Student: The target is a phage tail assembly protein from Gammaproteobacteria.

Target sequence: MENPNSATITLNVPIKTSDKPIGSFTMRKPSAGELRGVKLFDMMQGDTAAYIEVLPRVTNPALTKGQAASLDLSDILQVMEKVGDWFAGKSESTPAA

Starting minibinder: NNSNTAGVLAVLARQRDRLRRARNNLIRELARESGEDREDILELIADLGEALKELEEEIEEVEEEAQ

This is the structural model for those sequences.
């Protein structure tokens, strides 16, 4: 059963590591404490710097800040859409392609 | 008439509505939270409130220019 506060992100561009590349990770809805030092409105406006700080806290496998900073644009957009859905509720009309 | 203005207002209003929903959801979460997380939730609510004030002022300015 899928946890509604958790999502699996399948990467279009795998993250290179010193071992096996990361092709997907799970991400959970950040708690308020996990957003400490980050403004939620920055994340909802698409500020990638905010995601670089938060993703290491909420991903499995846990991304480093460097790995989060290396995400392809198409993949960070997937992450941003999920975060927006968690905090603002789902969009009623069209999922972005 | 300003057809571009209508499009800009639609985009701004959509963002305003998203931020309002996020703030309202956090207020609900605060009502159910007990413990240390309350302070963190209050900070997020305040930050969204400031962002909303700025966005609502921008919408008002765009609406005034369209008249």
């Amino acid at each position: 059963m899928e946890n509604p506060n958790s999502a699996t992100i399948t990467l279009n561009v795998p993250i290179k590591t010193s071992d096996k590349p990361i092709g997907s990770f799970t991400m959970r809805k950040p708690s308020a404490g996990e957003l400490r030092g980050v403004k939620l409105f920055d994340m909802m406006q698409g500020d990638t710097a905010a995601y670089i700080e938060v993703l290491p806290r909420v991903t499995n496998p846990a991304l480093t800040k460097g790995q989060a900073a290396s995400l392809d644009l198409s993949d960070i957009l997937q992450v941003m859409e999920k975060v927006g859905d968690w905090f603002a509720g789902k969009s009623e009309s069209t999922p972005a392609a | 008439n300003n057809s571009n203005t209508a499009g800009v207002l639609a985009v701004l209003a959509r963002q305003r509505d998203r931020l309002r929903r996020a703030r309202n959801n956090l207020i609900r979460e605060l009502a159910r939270e007990s413990g240390e997380d309350r302070e963190d939730i209050l900070e997020l609510i305040a930050d969204l409130g400031e962002a909303l004030k700025e966005l609502e002022e921008e919408i008002e300015e765009v609406e005034e220019e369209a008249q």

All structures here, and all verdicts on whether binding rises, falls or holds, are computed rather than measured.

Does E36Q weaken the interaction between binder and target?

Tutor: No, the predicted interaction is essentially unaffected. In the binder's second helix, E36 has no lasting target contact. Neutral glutamine rests against target R36, to no evident benefit, so the starting design remains the parent.

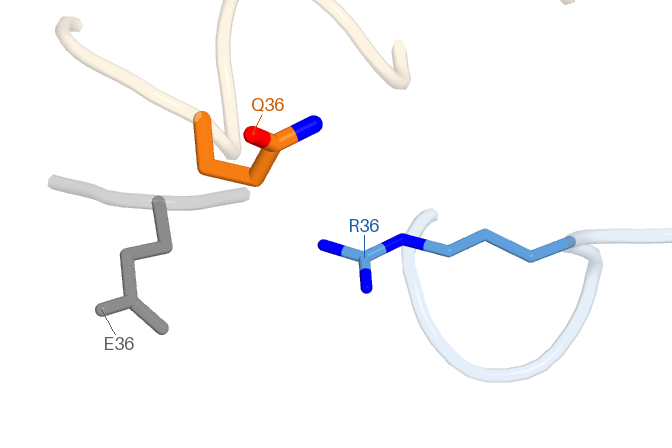
E36Q beside target R36, with the old side chain gray, the new one orange and target residues blue. In every panel, a dashed line is a polar contact in that particular model; a bond that most other predictions lack is treated as absent in the text.

Student: Rate A22F as positive, negative or null for affinity.

Tutor: Negative, the prediction says. A22, in the first helix, nestles against target M44, F87 and A88. The mutant cannot be placed confidently on the target, perhaps because the ring needs more room than a methyl group.

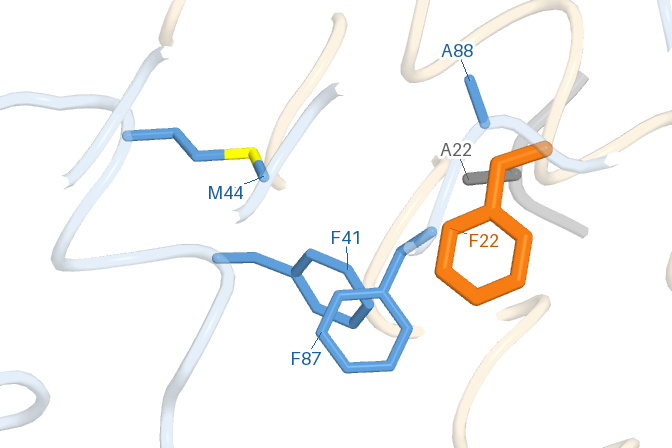
A22F with target F41, M44, F87 and A88.

Student: Could you tell me whether D40S tends to improve or spoil binding?

Tutor: It tends to spoil it in the model. D40, in the second helix, lies against target A32, and serine leaves no reliable pose. Aspartate's reach or charge may matter here.

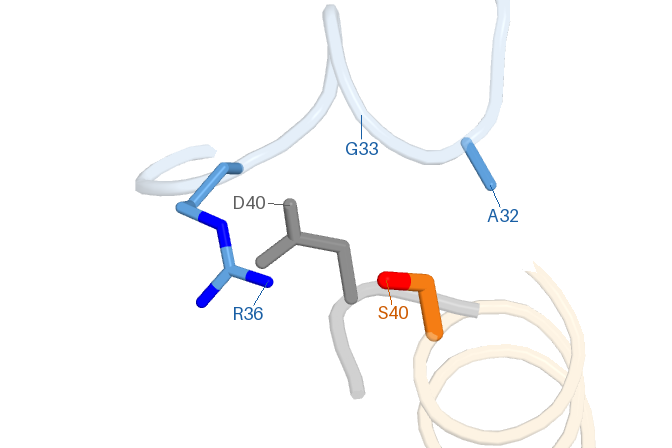
D40S with target A32, G33 and R36.

Student: Is binding enhanced by I41N?

Tutor: No, predicted binding is diminished, and the pose becomes uncertain. I41, in the second helix, only grazes target A32, so its contacts explain little.

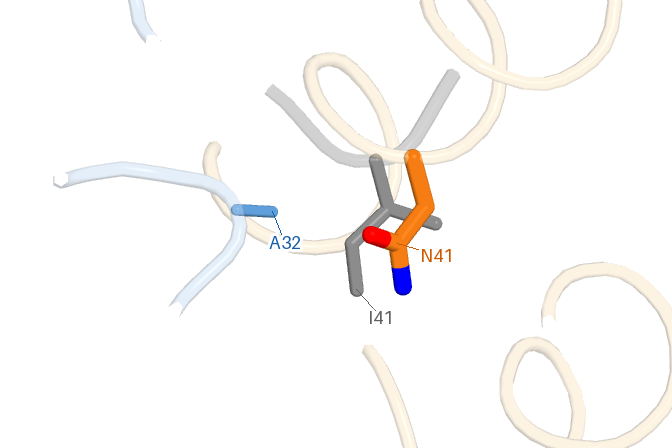
I41N with target A32.

Student: Claim: the L44K mutant and the parent bind about equally. True or false?

Tutor: False; the mutant is predicted to bind worse. L44, in the second helix, sits against target A32 and L35. Lysine gives no dependable pose, plausibly because it brings a charge onto a nonpolar patch.

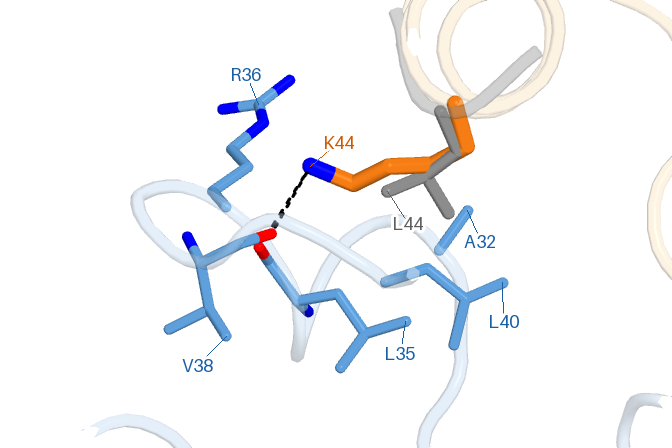
L44K with target A32, L35, R36, V38 and L40.

Student: Suppose L48W were introduced. What would happen to binding?

Tutor: It is expected to weaken. One helical turn further on, L48 meets target L40 and F41. Tryptophan is also hydrophobic, but the complex is no longer modelled with confidence, which suggests it is too bulky.

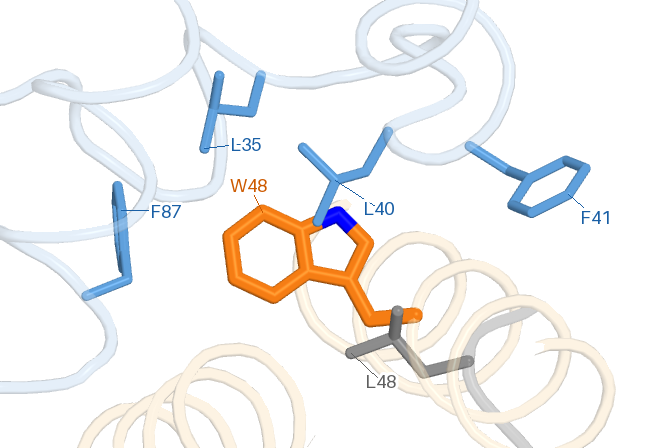
L48W with target L35, L40, F41 and F87.

Student: Does A22G weaken the interaction?

Tutor: Yes, it weakens the computed interaction, leaving no trustworthy pose. Glycine removes the methyl group that meets target M44, F87 and A88, and may loosen the helix. With both larger and smaller residues faring worse, this looks like a close fit.

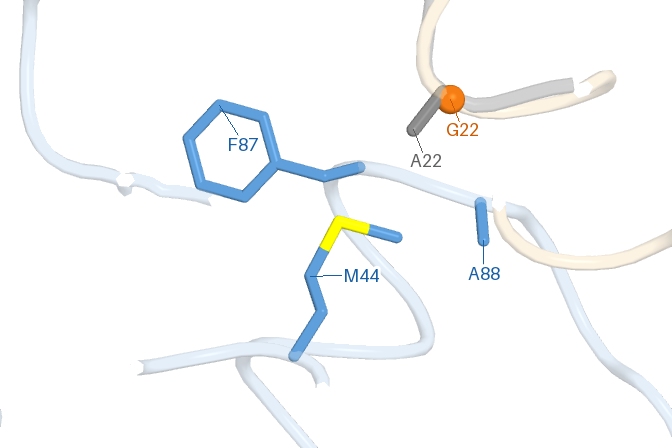
A22G with target M44, F87 and A88.

Student: How would you rate Q15L: positive, negative or null?

Tutor: Positive, by the prediction. Q15, in the first helix, only brushes target M44 and Q45, whereas leucine settles against Q45. A nonpolar side chain probably covers this surface better. This mutant becomes the parent.

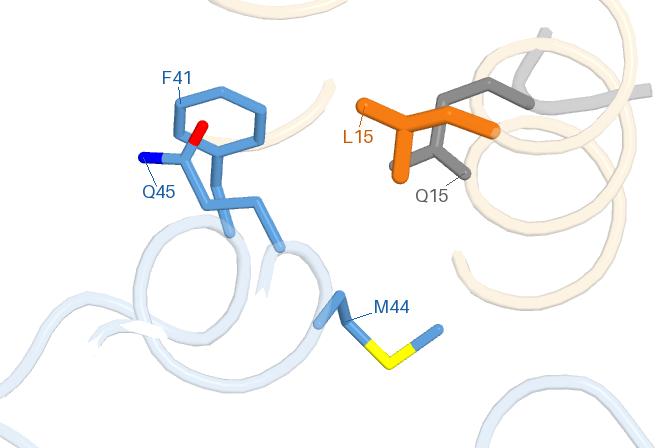
Q15L with target F41, M44 and Q45.

Student: Does R18K tend to improve or spoil binding?

Tutor: It tends to spoil predicted binding. R18, in the first helix, lies across target G84 and A88, while lysine keeps only A88. The charge is unchanged, so arginine's length and flat tip seem to count.

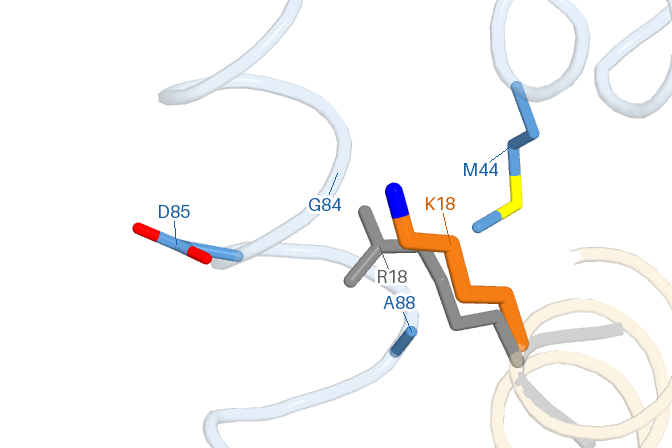
R18K with target M44, G84, D85 and A88.

Student: Does D37R enhance binding?

Tutor: No, modelled binding is diminished. D37, early in the second helix, just skims target A32, and arginine finds no steady partner. Reversing the charge may be unfavorable, but the contacts don't settle why.

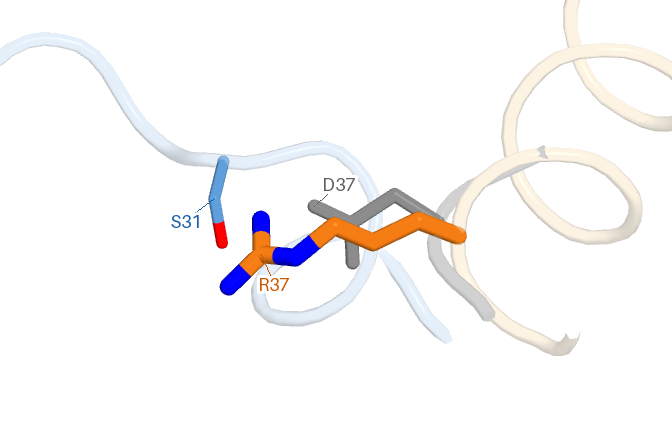
D37R with target S31.

Student: True or false: the A51G mutant and the parent bind about equally.

Tutor: False; the mutant binds better in the prediction. A51, in the second helix, presses on target F41, which glycine hardly reaches. Less contact is no obvious advantage, though the ring may gain room. A51G joins Q15L in the parent.

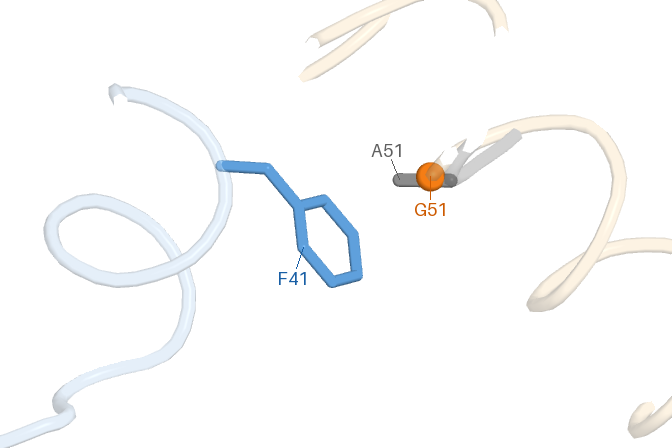
A51G with target F41.

Student: What would happen to binding with L19T?

Tutor: It is predicted to improve greatly. L19, in the first helix, touches target F41 and M44; threonine keeps only F41. Meanwhile, binder L15 gains target F41 and M44, and binder N25 gains a hydrogen bond to the backbone of target A88. The smaller residue may let the helix seat better. The parent now carries L19T too.

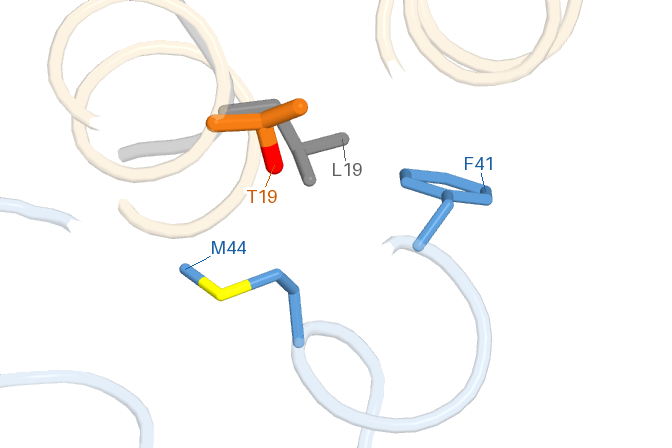
L19T with target F41 and M44.

Student: Does R18Y weaken the interaction?

Tutor: Yes, the predicted interaction weakens sharply. In this parent, R18 forms salt bridges with target E81 and D85 as well as lying on G84 and A88. Tyrosine touches target M44, G84 and A88 but cannot form those bridges. Binder R14 also loses target E81, L15 loses target F41, and N25 loses its bond to target A88. Given the lysine result, this site seems to need arginine's shape along with its charge.

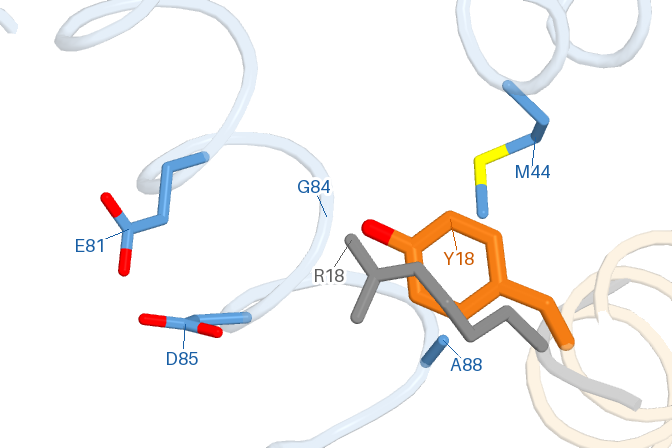
R18Y with target M44, E81, G84, D85 and A88.

Student: Is A22D positive, negative or null for affinity?

Tutor: Strongly negative, as computed. A22 now rests on target F87, and aspartate yields no convincing pose. A carboxylate is probably costly in this tight, nonpolar spot.

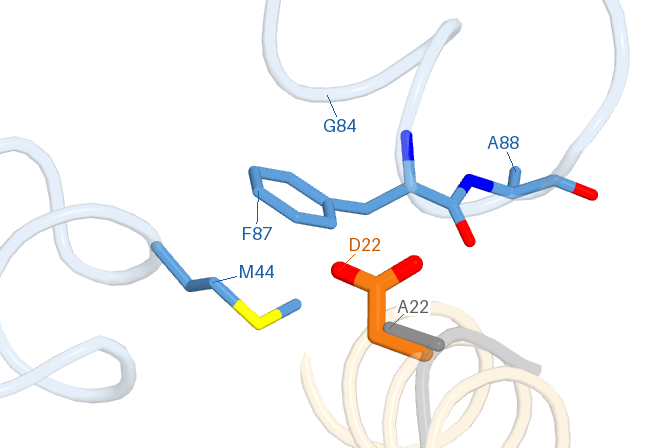
A22D with target M44, G84, F87 and A88.

Student: Please tell me whether A22E tends to improve or spoil binding.

Tutor: It spoils predicted binding badly. Glutamate keeps target F87, reaches M44 and hydrogen bonds to the A88 backbone. However, despite some new packing elsewhere, binder R14 loses its bridge to target E81, and R18 loses target G84 and D85. Fitting the longer side chain apparently disturbs the neighboring contacts.

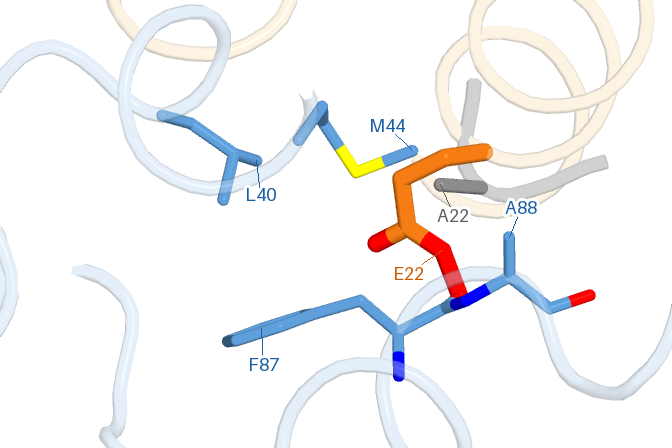
A22E with target L40, M44, F87 and A88.

Student: Is binding enhanced in the I41T mutant?

Tutor: No, it is essentially unaltered in the model. Threonine grazes target A32 as isoleucine does. Binder E29 and E36 gain salt bridges to target K29 and R36 respectively, and binder D40 meets target G33, without net benefit. Threonine may preserve a branched shape that asparagine lacks, though the two are tested in different parents. I41 stays.

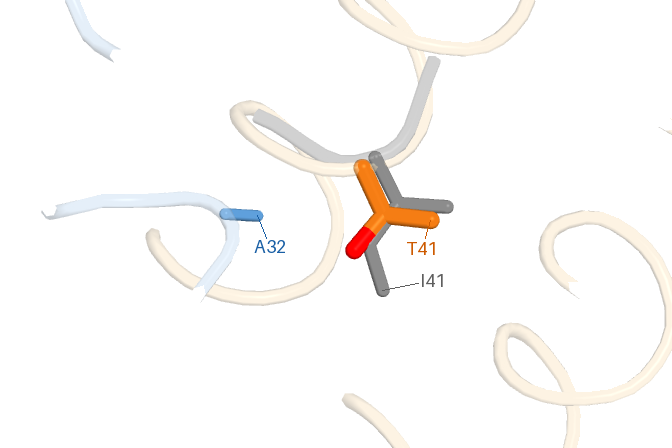
I41T with target A32.

Student: Claim: the L52I mutant binds about as well as the parent. True or false?

Tutor: True, the predictions are about equal. Neither residue at this second-helix position holds a target contact. The mutant lacks the links from binder R14 to target E81 and binder L15 to target F41, so these may be dispensable. The parent is unchanged.

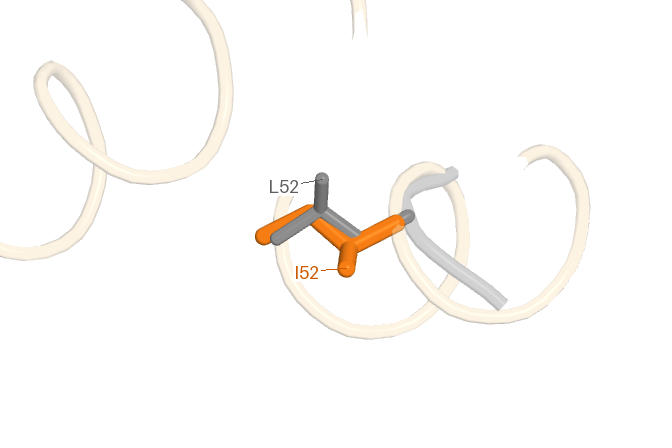
L52I, with no target residue near enough to be drawn.

Student: Suppose R21L were introduced. What then?

Tutor: Little change in binding is expected. R21, in the first helix, leans on target A88 and hydrogen bonds to its backbone. Leucine keeps the packing without the bond, suggesting that the bond adds little. The parent keeps R21.

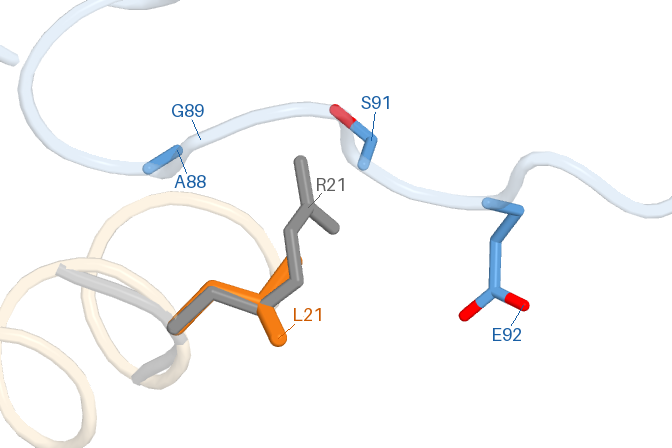
R21L with target A88, G89, S91 and E92.

Student: Which design is best overall, and what does this target want?

Tutor: The best is Q15L+L19T+A51G, predicted to bind far better than the start, with a confidently modelled interface.

Final sequence: NNSNTAGVLAVLARLRDRTRRARNNLIRELARESGEDREDILELIADLGEGLKELEEEIEEVEEEAQ

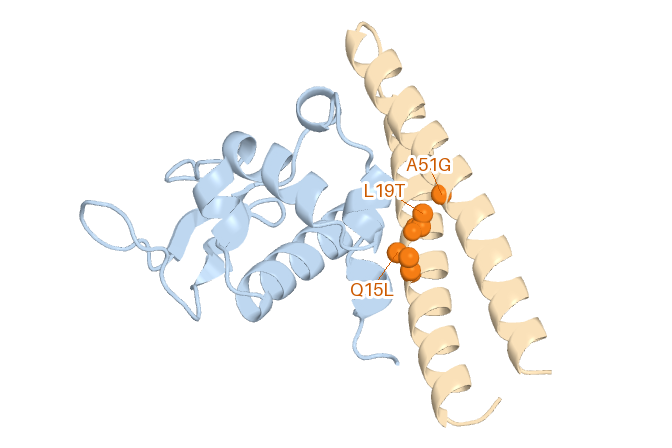
The final complex, with the target pale blue, the binder pale orange and side chains differing from the start as orange spheres.

Tutor: The predictions favor two helices covering the target's nonpolar surface with modestly sized side chains. Target F41 is central, surrounded by binder L15, T19, L48 and L55. Leucine suits position 15, where it also meets target M44 and Q45, while the smaller threonine at 19 and glycine at 51 do better than the originals. Binder L44 covers target A32 and L35, and alanine at 22, against target F87, beats every replacement tried.

Among polar residues, the predictions favor arginine at binder position 18, facing target E81 and D85, and aspartate at 40, which pairs with target R36 in the final design. Binder N25 bonds to the backbone of target F87 and A88, though it is never varied. Positions 21, 36 and 52 tolerate the replacements tried, and 41 accepts threonine.

They disfavor large rings at binder positions 18, 22 and 48, charge at 22 and 44, glycine at 22, lysine at 18, serine at 40, arginine at 37 and asparagine at 41. An extra contact is not expected to help if it displaces better ones nearby.